# A minibinder at the surface of an FAD-binding protein

The target is an FAD-binding PCMH-type domain-containing protein from Deinococci.

Target sequence: MEVHAADQYLVAPGEADLLEVHARLAGTGLFPPFPPVELPGGVGGLVARGGFAQTFFFPAEVLGLTFRTPKGRRVRAGGVVVKNVQGYDLVRLFVGSFGLLGQAEEVVLRLRPGRAQAFLRRPFSGSFPRLVPTPRFLFALEDEEGPWLYAYHFGHPKEVERFREAFGGEEARPLDLRPRFPRGLGLGEGPLWDLRFRYQDGGASPPPPPTFLRLARVL

Starting minibinder: MTEKEIVKMLEKIVKILSDDGIEELKKSGFYDDESVKDLYELREDLKKFIRRYKREERRRKRR

Structure prediction before any mutation:
């Protein structure tokens, strides 16, 4: 795992733990494009699922990717410096493919600056609120005490304080959800959800559309 | 992969990402509206790259 602070990007192996990325960035004033929540599959799994909990356009945060296709081909796409191919970027095909196009071996992620952060939770009402300011991440998680709404924001201290005031609730601690998903993170009616999907242990991939099946056969 | 092999792969990808193919991906729910727009842009970028490569290949074959 390589942090390039001056240029604001990170190079991570696909298996890298999400909370380990947060730990490596602690005190740097740089933030990765995911909340302090560990999920099965690490950084590579996160990218294959198209992110988690974000309220922004996640594919723009993936600068580069090396992935191994189902045929065993190694595809290099994007990157901060792509010496052999500057004119194409297959990263956009892989992000959100749910592993149908292969497995990420290395990922280049954009990092964003911030001088303050807040990770908060409150009882979840059943629908996602419209918040001003909009936190960068918003998700729900059900535990033994009931469903909770979680929000994570970082940036300018004044904006983070406005977020704290608007959201309320209590401080949340970083979460390791791997014990809740021992068979892997997939789609279904389980205890975790964000603006895009609901997840369950051992859940499904989205049904592959024929277009993706054709892409997988070419790659 | 050789450059020639990569270009042939990209040509196939462009054909698969037809208007109908991208609309199928849109209907599947895999991609939100911004991602669908991004796929149309990707297709056009790939077409430009393929044309540029073929132009340069022809220049290299001059006597």
């Amino acid at each position: 795992m390589e942090v390039h602070a001056a240029d604001q990007y990170l190079v991570a192996p696909g298996e890298a733990d999400l909370l380990e990325v947060h730990a490596r960035l602690a005190g740097t004033g740089l933030f990765p494009p995911f909340p302090p929540v560990e999920l099965p599959g690490g950084v590579g799994g996160l990218v294959a699922r198209g992110g988690f909990a974000q309220t922004f356009f996640f594919p723009a945060e993936v600068l580069g990717l090396t992935f191994r296709t189902p045929k065993g081909r190694r595809v290099r796409a994007g990157g901060v410096v792509v010496k052999n191919v500057q004119g194409y970027d297959l990263v956009r095909l892989f992000v959100g493919s749910f592993g149908l196009l292969g497995q990420a071996e290395e990922v280049v992620l954009r990092l964003r600056p911030g001088r303050a952060q807040a990770f908060l939770r409150r009882p979840f009402s059943g629908s996602f609120p419209r918040l001003v300011p909009t936190p960068r991440f918003l998700f729900a998680l059900e535990d033994e005490e009931g469903p909770w709404l979680y929000a994570y924001h970082f940036g300018h201290p004044k904006e983070v304080e406005r977020f704290r005031e608007a959201f309320g609730g209590e401080e949340a601690r970083p979460l390791d959800l791997r014990p809740r998903f021992p068979r892997g993170l997939g789609l279904g009616e389980g205890p975790l959800w964000d603006l895009r999907f609901r997840y369950q242990d051992g859940g499904a991939s989205p049904p592959p559309p024929p277009t993706f099946l054709r892409l997988a056969r070419v790659l | 992969m050789t450059e020639k092999e990569i270009v042939k792969m990209l040509e196939k990808i462009v054909k698969i990402l037809s208007d109908d193919g991208i609309e199928e991906l849109k209907k599947s729910g895999f991609y939100d509206d911004e991602s669908v727009k991004d796929l149309y842009e990707l297709r056009e970028d790939l077409k430009k790259f393929i044309r540029r490569y073929k132009r340069e290949e022809r220049r290299r074959k001059r006597r």

Nothing here was measured in an experiment: all structures and binding effects are computed predictions.

## The third helix at target Arg92

The first variant makes the swap D38E in the starting design, which is the current lead. Binder Asp38, in the third helix, rests against target Phe57 and forms a salt bridge with target Arg92. Carrying D38E, the binder is predicted to attach far less firmly. No reliable bound arrangement emerges, so contacts cannot explain the loss. Glutamate keeps the charge but holds it farther out, perhaps in an unsuitable place.

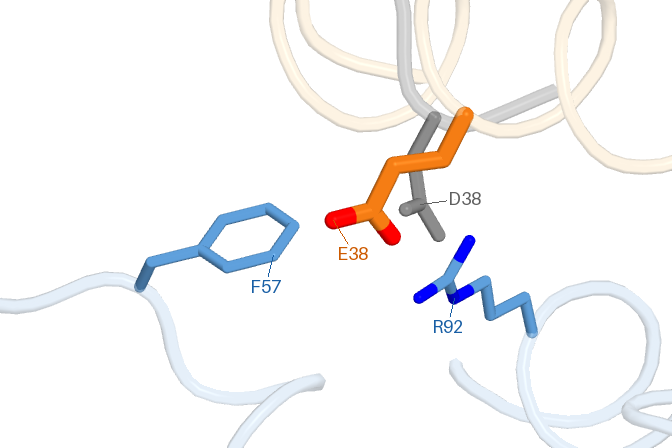
D38E beside target Phe57 and Arg92, with the old side chain in gray, the new one in orange and target residues in blue. The close-ups each come from a single predicted structure, whose polar contacts are dashed; the text follows the consensus of the predictions, so the two can differ.

## The target helix around Thr211

E24A alters the binder's second helix, where Glu24 lies against target Pro209 and Pro210 and hydrogen-bonds to both the backbone and side chain of Thr211. In the modelled complex, this variant binds far less favorably than the current lead. Its placement is uncertain, but alanine's methyl group cannot make those hydrogen bonds, which probably accounts for the loss.

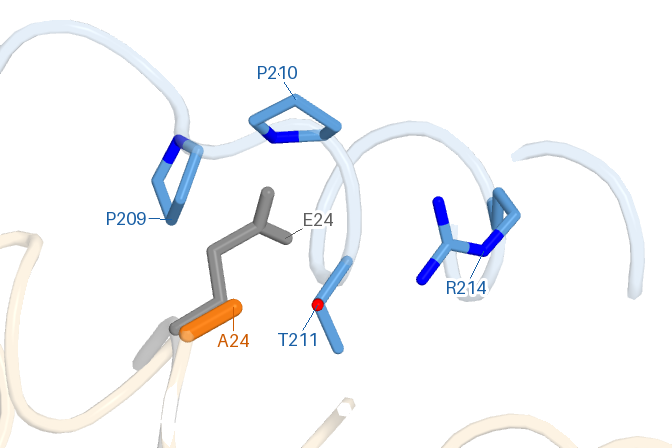
E24A laid onto the earlier design's pose, near target Pro209, Pro210, Thr211 and Arg214.

E24N replaces the same partner of target Thr211 with a neutral amide. Predicted binding goes down sharply, and the complex has no dependable geometry. Asparagine can form hydrogen bonds, so polarity alone seems insufficient without glutamate's reach or charge.

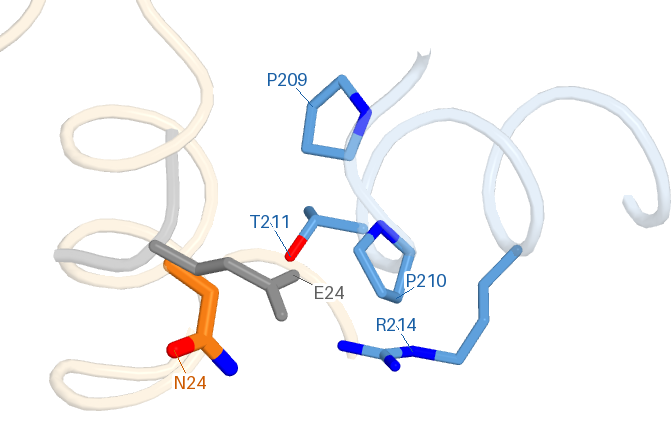
E24N laid onto the earlier design's pose, beside target Pro209, Pro210, Thr211 and Arg214.

I16M changes the binder's first helix, where Ile16 touches target Arg214, Leu215 and Val218. With this swap, the binder is expected to hold on much less firmly. The new contacts cannot be assigned. Methionine is also hydrophobic, but its flexible, unbranched chain may fit this patch less snugly.

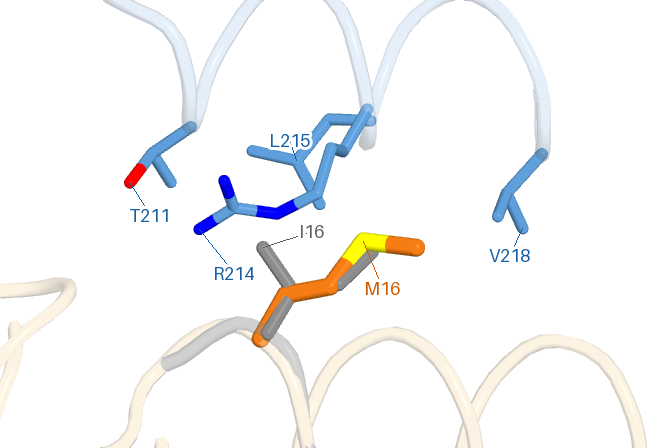
I16M among target Thr211, Arg214, Leu215 and Val218.

E24T puts a small hydroxyl-bearing residue in place of the glutamate that reaches target Thr211. In the computed complex, the variant binds far less favorably than the current lead and has no well-defined position. Alanine, asparagine and threonine are all shorter than glutamate and uncharged. A long acidic side chain probably suits this site because backbone NH groups at the start of the target helix need hydrogen-bond acceptors.

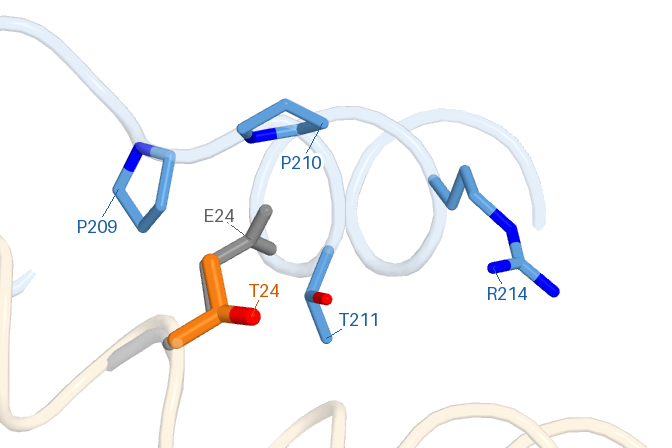
E24T near target Pro209, Pro210, Thr211 and Arg214.

## Beside target Asp89 and Arg92

L42K introduces a positive charge in the binder's third helix, where Leu42 leans on target Arg92. Predicted binding stays about the same, and the starting design remains the current lead. Lys42 still touches Arg92 and adds a salt bridge with target Asp89, while binder Tyr31 loses its hydrogen bond to the backbone of target Leu93. That loss, or the cost of drawing lysine out of water, may cancel the gain.

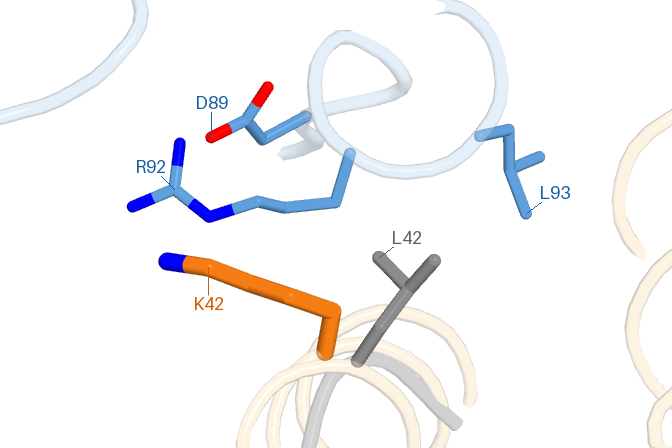
L42K beside target Asp89, Arg92 and Leu93.

## Around the target's proline-rich loop

L25I moves a side-chain branch closer to the backbone in the binder's second helix, where Leu25 contacts target Pro209, Thr211 and Phe212. Carrying L25I, the binder is predicted to attach more firmly, and it becomes the current lead. Ile25 keeps Pro209 and Thr211 but leaves Phe212. Elsewhere, binder Leu17 reaches target Leu215 and binder Phe30 reaches target Pro208, while binder Leu46 leaves target Tyr88. The benefit may come from a reseating of the binder as a whole.

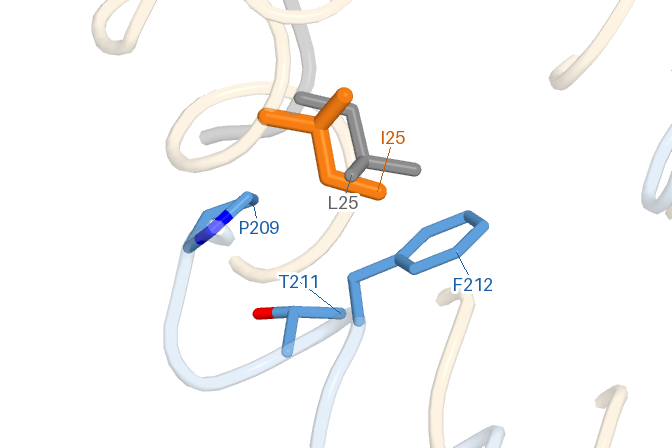
L25I against target Pro209, Thr211 and Phe212.

G21L adds a side chain at binder Gly21, whose backbone, in the second helix, hydrogen-bonds to target Thr211. In the modelled complex, this variant binds far less favorably than the current lead. No trustworthy placement results. Glycine probably permits a close backbone approach that leucine obstructs.

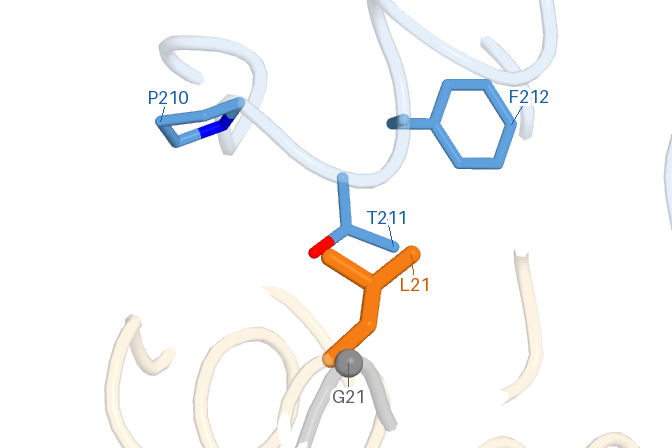
G21L laid onto the earlier design's pose, near target Pro210, Thr211 and Phe212.

F30Y adds a hydroxyl to Phe30, a binder loop residue touching target Ser97, Leu100, Pro206, Pro208, Pro209 and Phe212. Computed binding is about unchanged, so the swap is set aside. Tyr30 hydrogen-bonds to the backbone of Pro206 and lies against target Phe98, Pro206 and Pro209, giving up the other contacts. Binder Ile25 shifts from Pro209 to Phe212. The new bond and the lost packing may roughly balance.

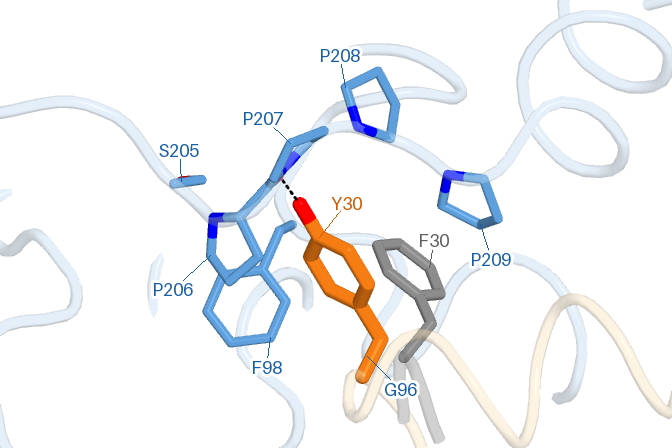
F30Y with target Gly96, Phe98 and the stretch from Ser205 to Pro209.

E3S/F30Y pairs that loop swap with one in the binder's first helix, where Glu3 touches target Val85. Carrying both, the binder is expected to attach more firmly, and this variant becomes the current lead. Ser3 has no lasting contact, while Tyr30 meets target Phe98, Pro208 and Pro209 and bonds to the Pro206 backbone. Among other shifts, binder Tyr31 gains a hydrogen bond to the backbone of target Val95, and binder Leu10 and Ile13 leave target Leu90. F30Y alone makes little difference and E3S is not tested alone, so the gain could reflect E3S or the combination.

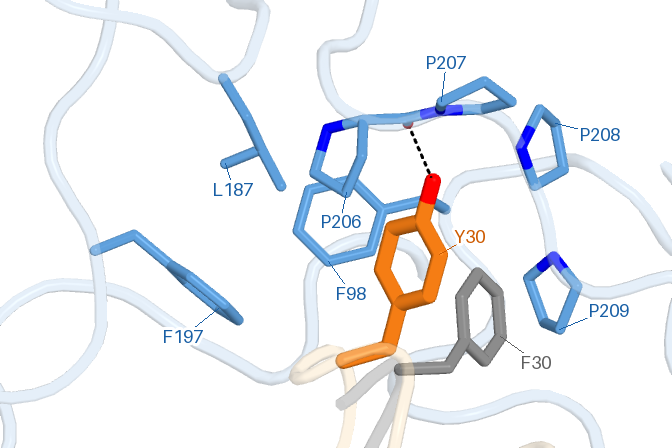
The F30Y swap of E3S/F30Y, with target Phe98, Leu187, Phe197 and Pro206 to Pro209.

Y31A removes the neighboring ring in the binder's loop. Tyr31 touches target Gly96 and Phe212 and hydrogen-bonds to the backbones of Leu93 and Val95. In the computed complex, the Y31A variant binds more favorably than the current lead and replaces it. Ala31 makes no persistent contact, but binder Ile13, Ile25 and Tyr30 now reach target Leu93, Pro209 and Pro207, respectively. Removing the ring may let these residues settle closer, outweighing the lost hydrogen bonds.

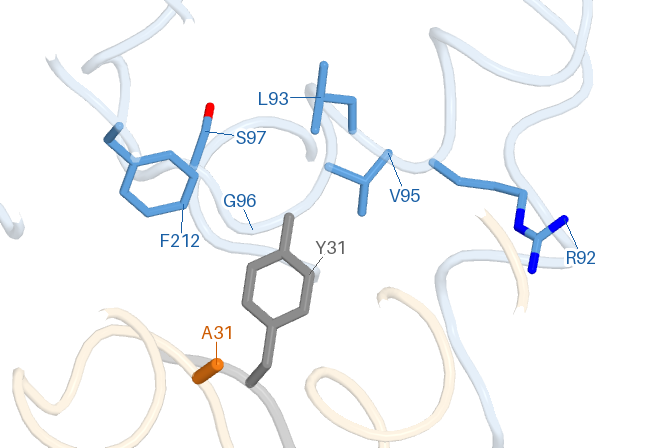
Y31A near target Arg92, Leu93, Val95, Gly96, Ser97 and Phe212.

## The target helix from Asp89 to Leu93

L42W places a large ring where binder Leu42 now touches target Arg92 and Leu93. Predicted binding falls steeply. Trp42 contacts target Asp89, Leu90 and Leu93, but Arg92 loses its salt bridge with binder Asp45 and its hydrogen bond to the backbone of binder Asp38. Since slender lysine is tolerated here in the starting design, the likely problem is bulk that disturbs the network around Arg92.

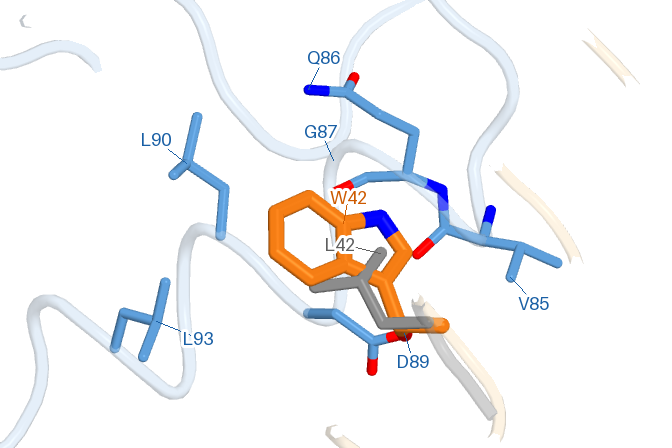
L42W with the old binder laid onto the new pose, near target Val85, Gln86, Gly87, Asp89, Leu90 and Leu93.

## From target Pro206 to Pro209

S28I enlarges Ser28, which sits in the binder's second helix against target Pro209. With S28I, the binder is predicted to attach far less firmly. Ile28 still touches only Pro209, while binder Tyr30 loses target Pro207 and the Asp38 backbone loses its bond to target Arg92. The branched side chain may act as a wedge, although these modest changes do not fully explain so large a drop.

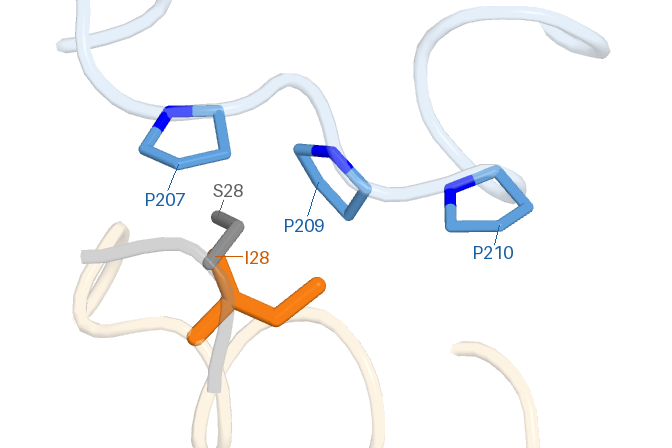
S28I beside target Pro207, Pro209 and Pro210.

Y30F removes the hydroxyl from binder Tyr30, which now touches target Phe98, Leu100, Phe212 and Pro206 through Pro209, and bonds to the Pro206 backbone. In the modelled complex, this variant binds less favorably than the current lead. Phe30 keeps most of the packing but loses Phe98 and the hydrogen bond, and several contacts along the binder's helices also lapse. The hydroxyl thus seems useful in this setting, although adding it earlier makes little difference.

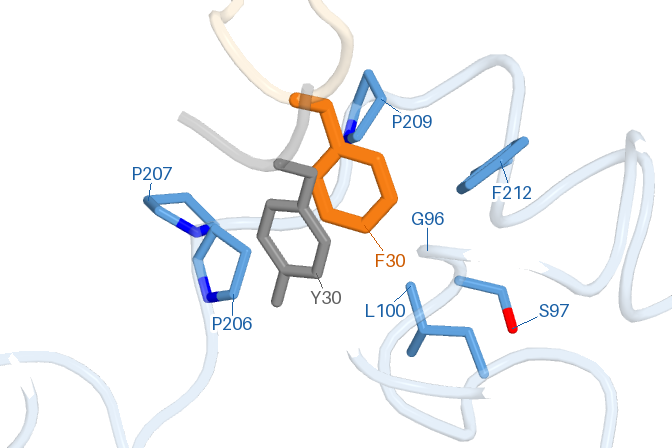
Y30F among target Gly96, Ser97, Leu100, Pro206, Pro207, Pro209 and Phe212.

## Target Phe57 and Arg92

D38Q neutralizes binder Asp38, which touches target Phe57 and holds Arg92 through a salt bridge and a backbone hydrogen bond. Predicted binding stays roughly level, and the current lead is kept. Gln38 rests against both target residues without either bond, while binder Ile16 gains target Val218. The salt bridge therefore appears dispensable here. Glutamine is about as long as glutamate, so length alone cannot explain D38E; charge placement or the different surrounding design may matter.

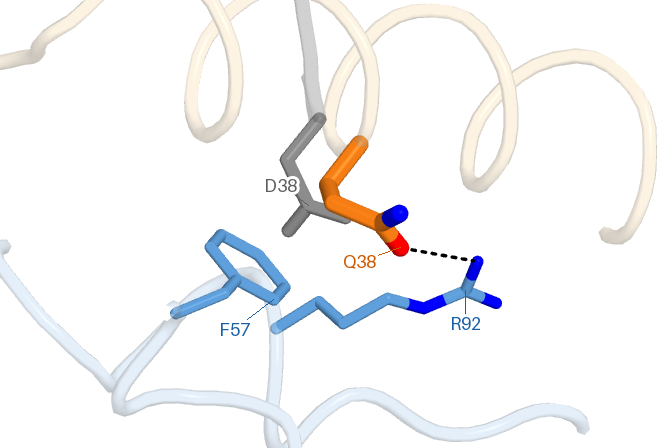
D38Q beside target Phe57 and Arg92.

## The whole interface

The best design carries E3S/L25I/F30Y/Y31A. It is predicted to bind far better than the starting design, with a confidently modelled interface.

Final sequence: MTSKEIVKMLEKIVKILSDDGIEEIKKSGYADDESVKDLYELREDLKKFIRRYKREERRRKRR

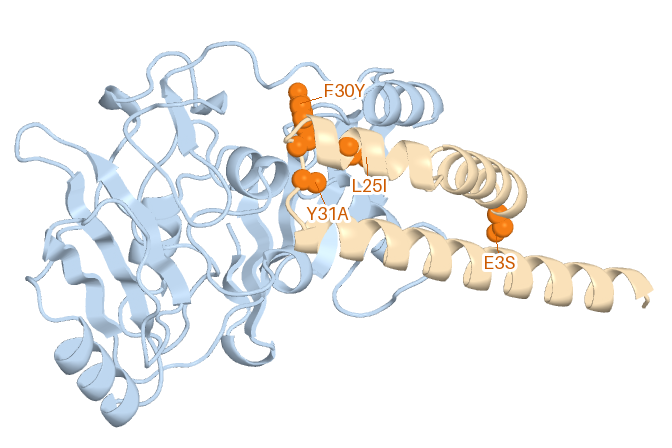
The final complex, with the target in pale blue, the binder in pale orange and the side chains that differ from the start as orange spheres.

The predictions favor a binder that fits closely around the target's proline-rich loop and the helix that follows it. On the binder, that means a long acidic Glu24 and a tiny Gly21 at target Thr211, branched hydrophobic Ile16 and Ile25 alongside, and Tyr30 spread over the prolines with a hydrogen bond to their backbone. Small residues are favored at binder positions 28 and 31.

At target Arg92, the preferred design offers acidic Asp38, Glu41 and Asp45, together with Leu42. Glutamine at 38 and lysine at 42 are each tolerated where tested. The predictions argue against short neutral residues at 24, methionine at 16, glutamate at 38, and bulky replacements at 21, 28 or 42.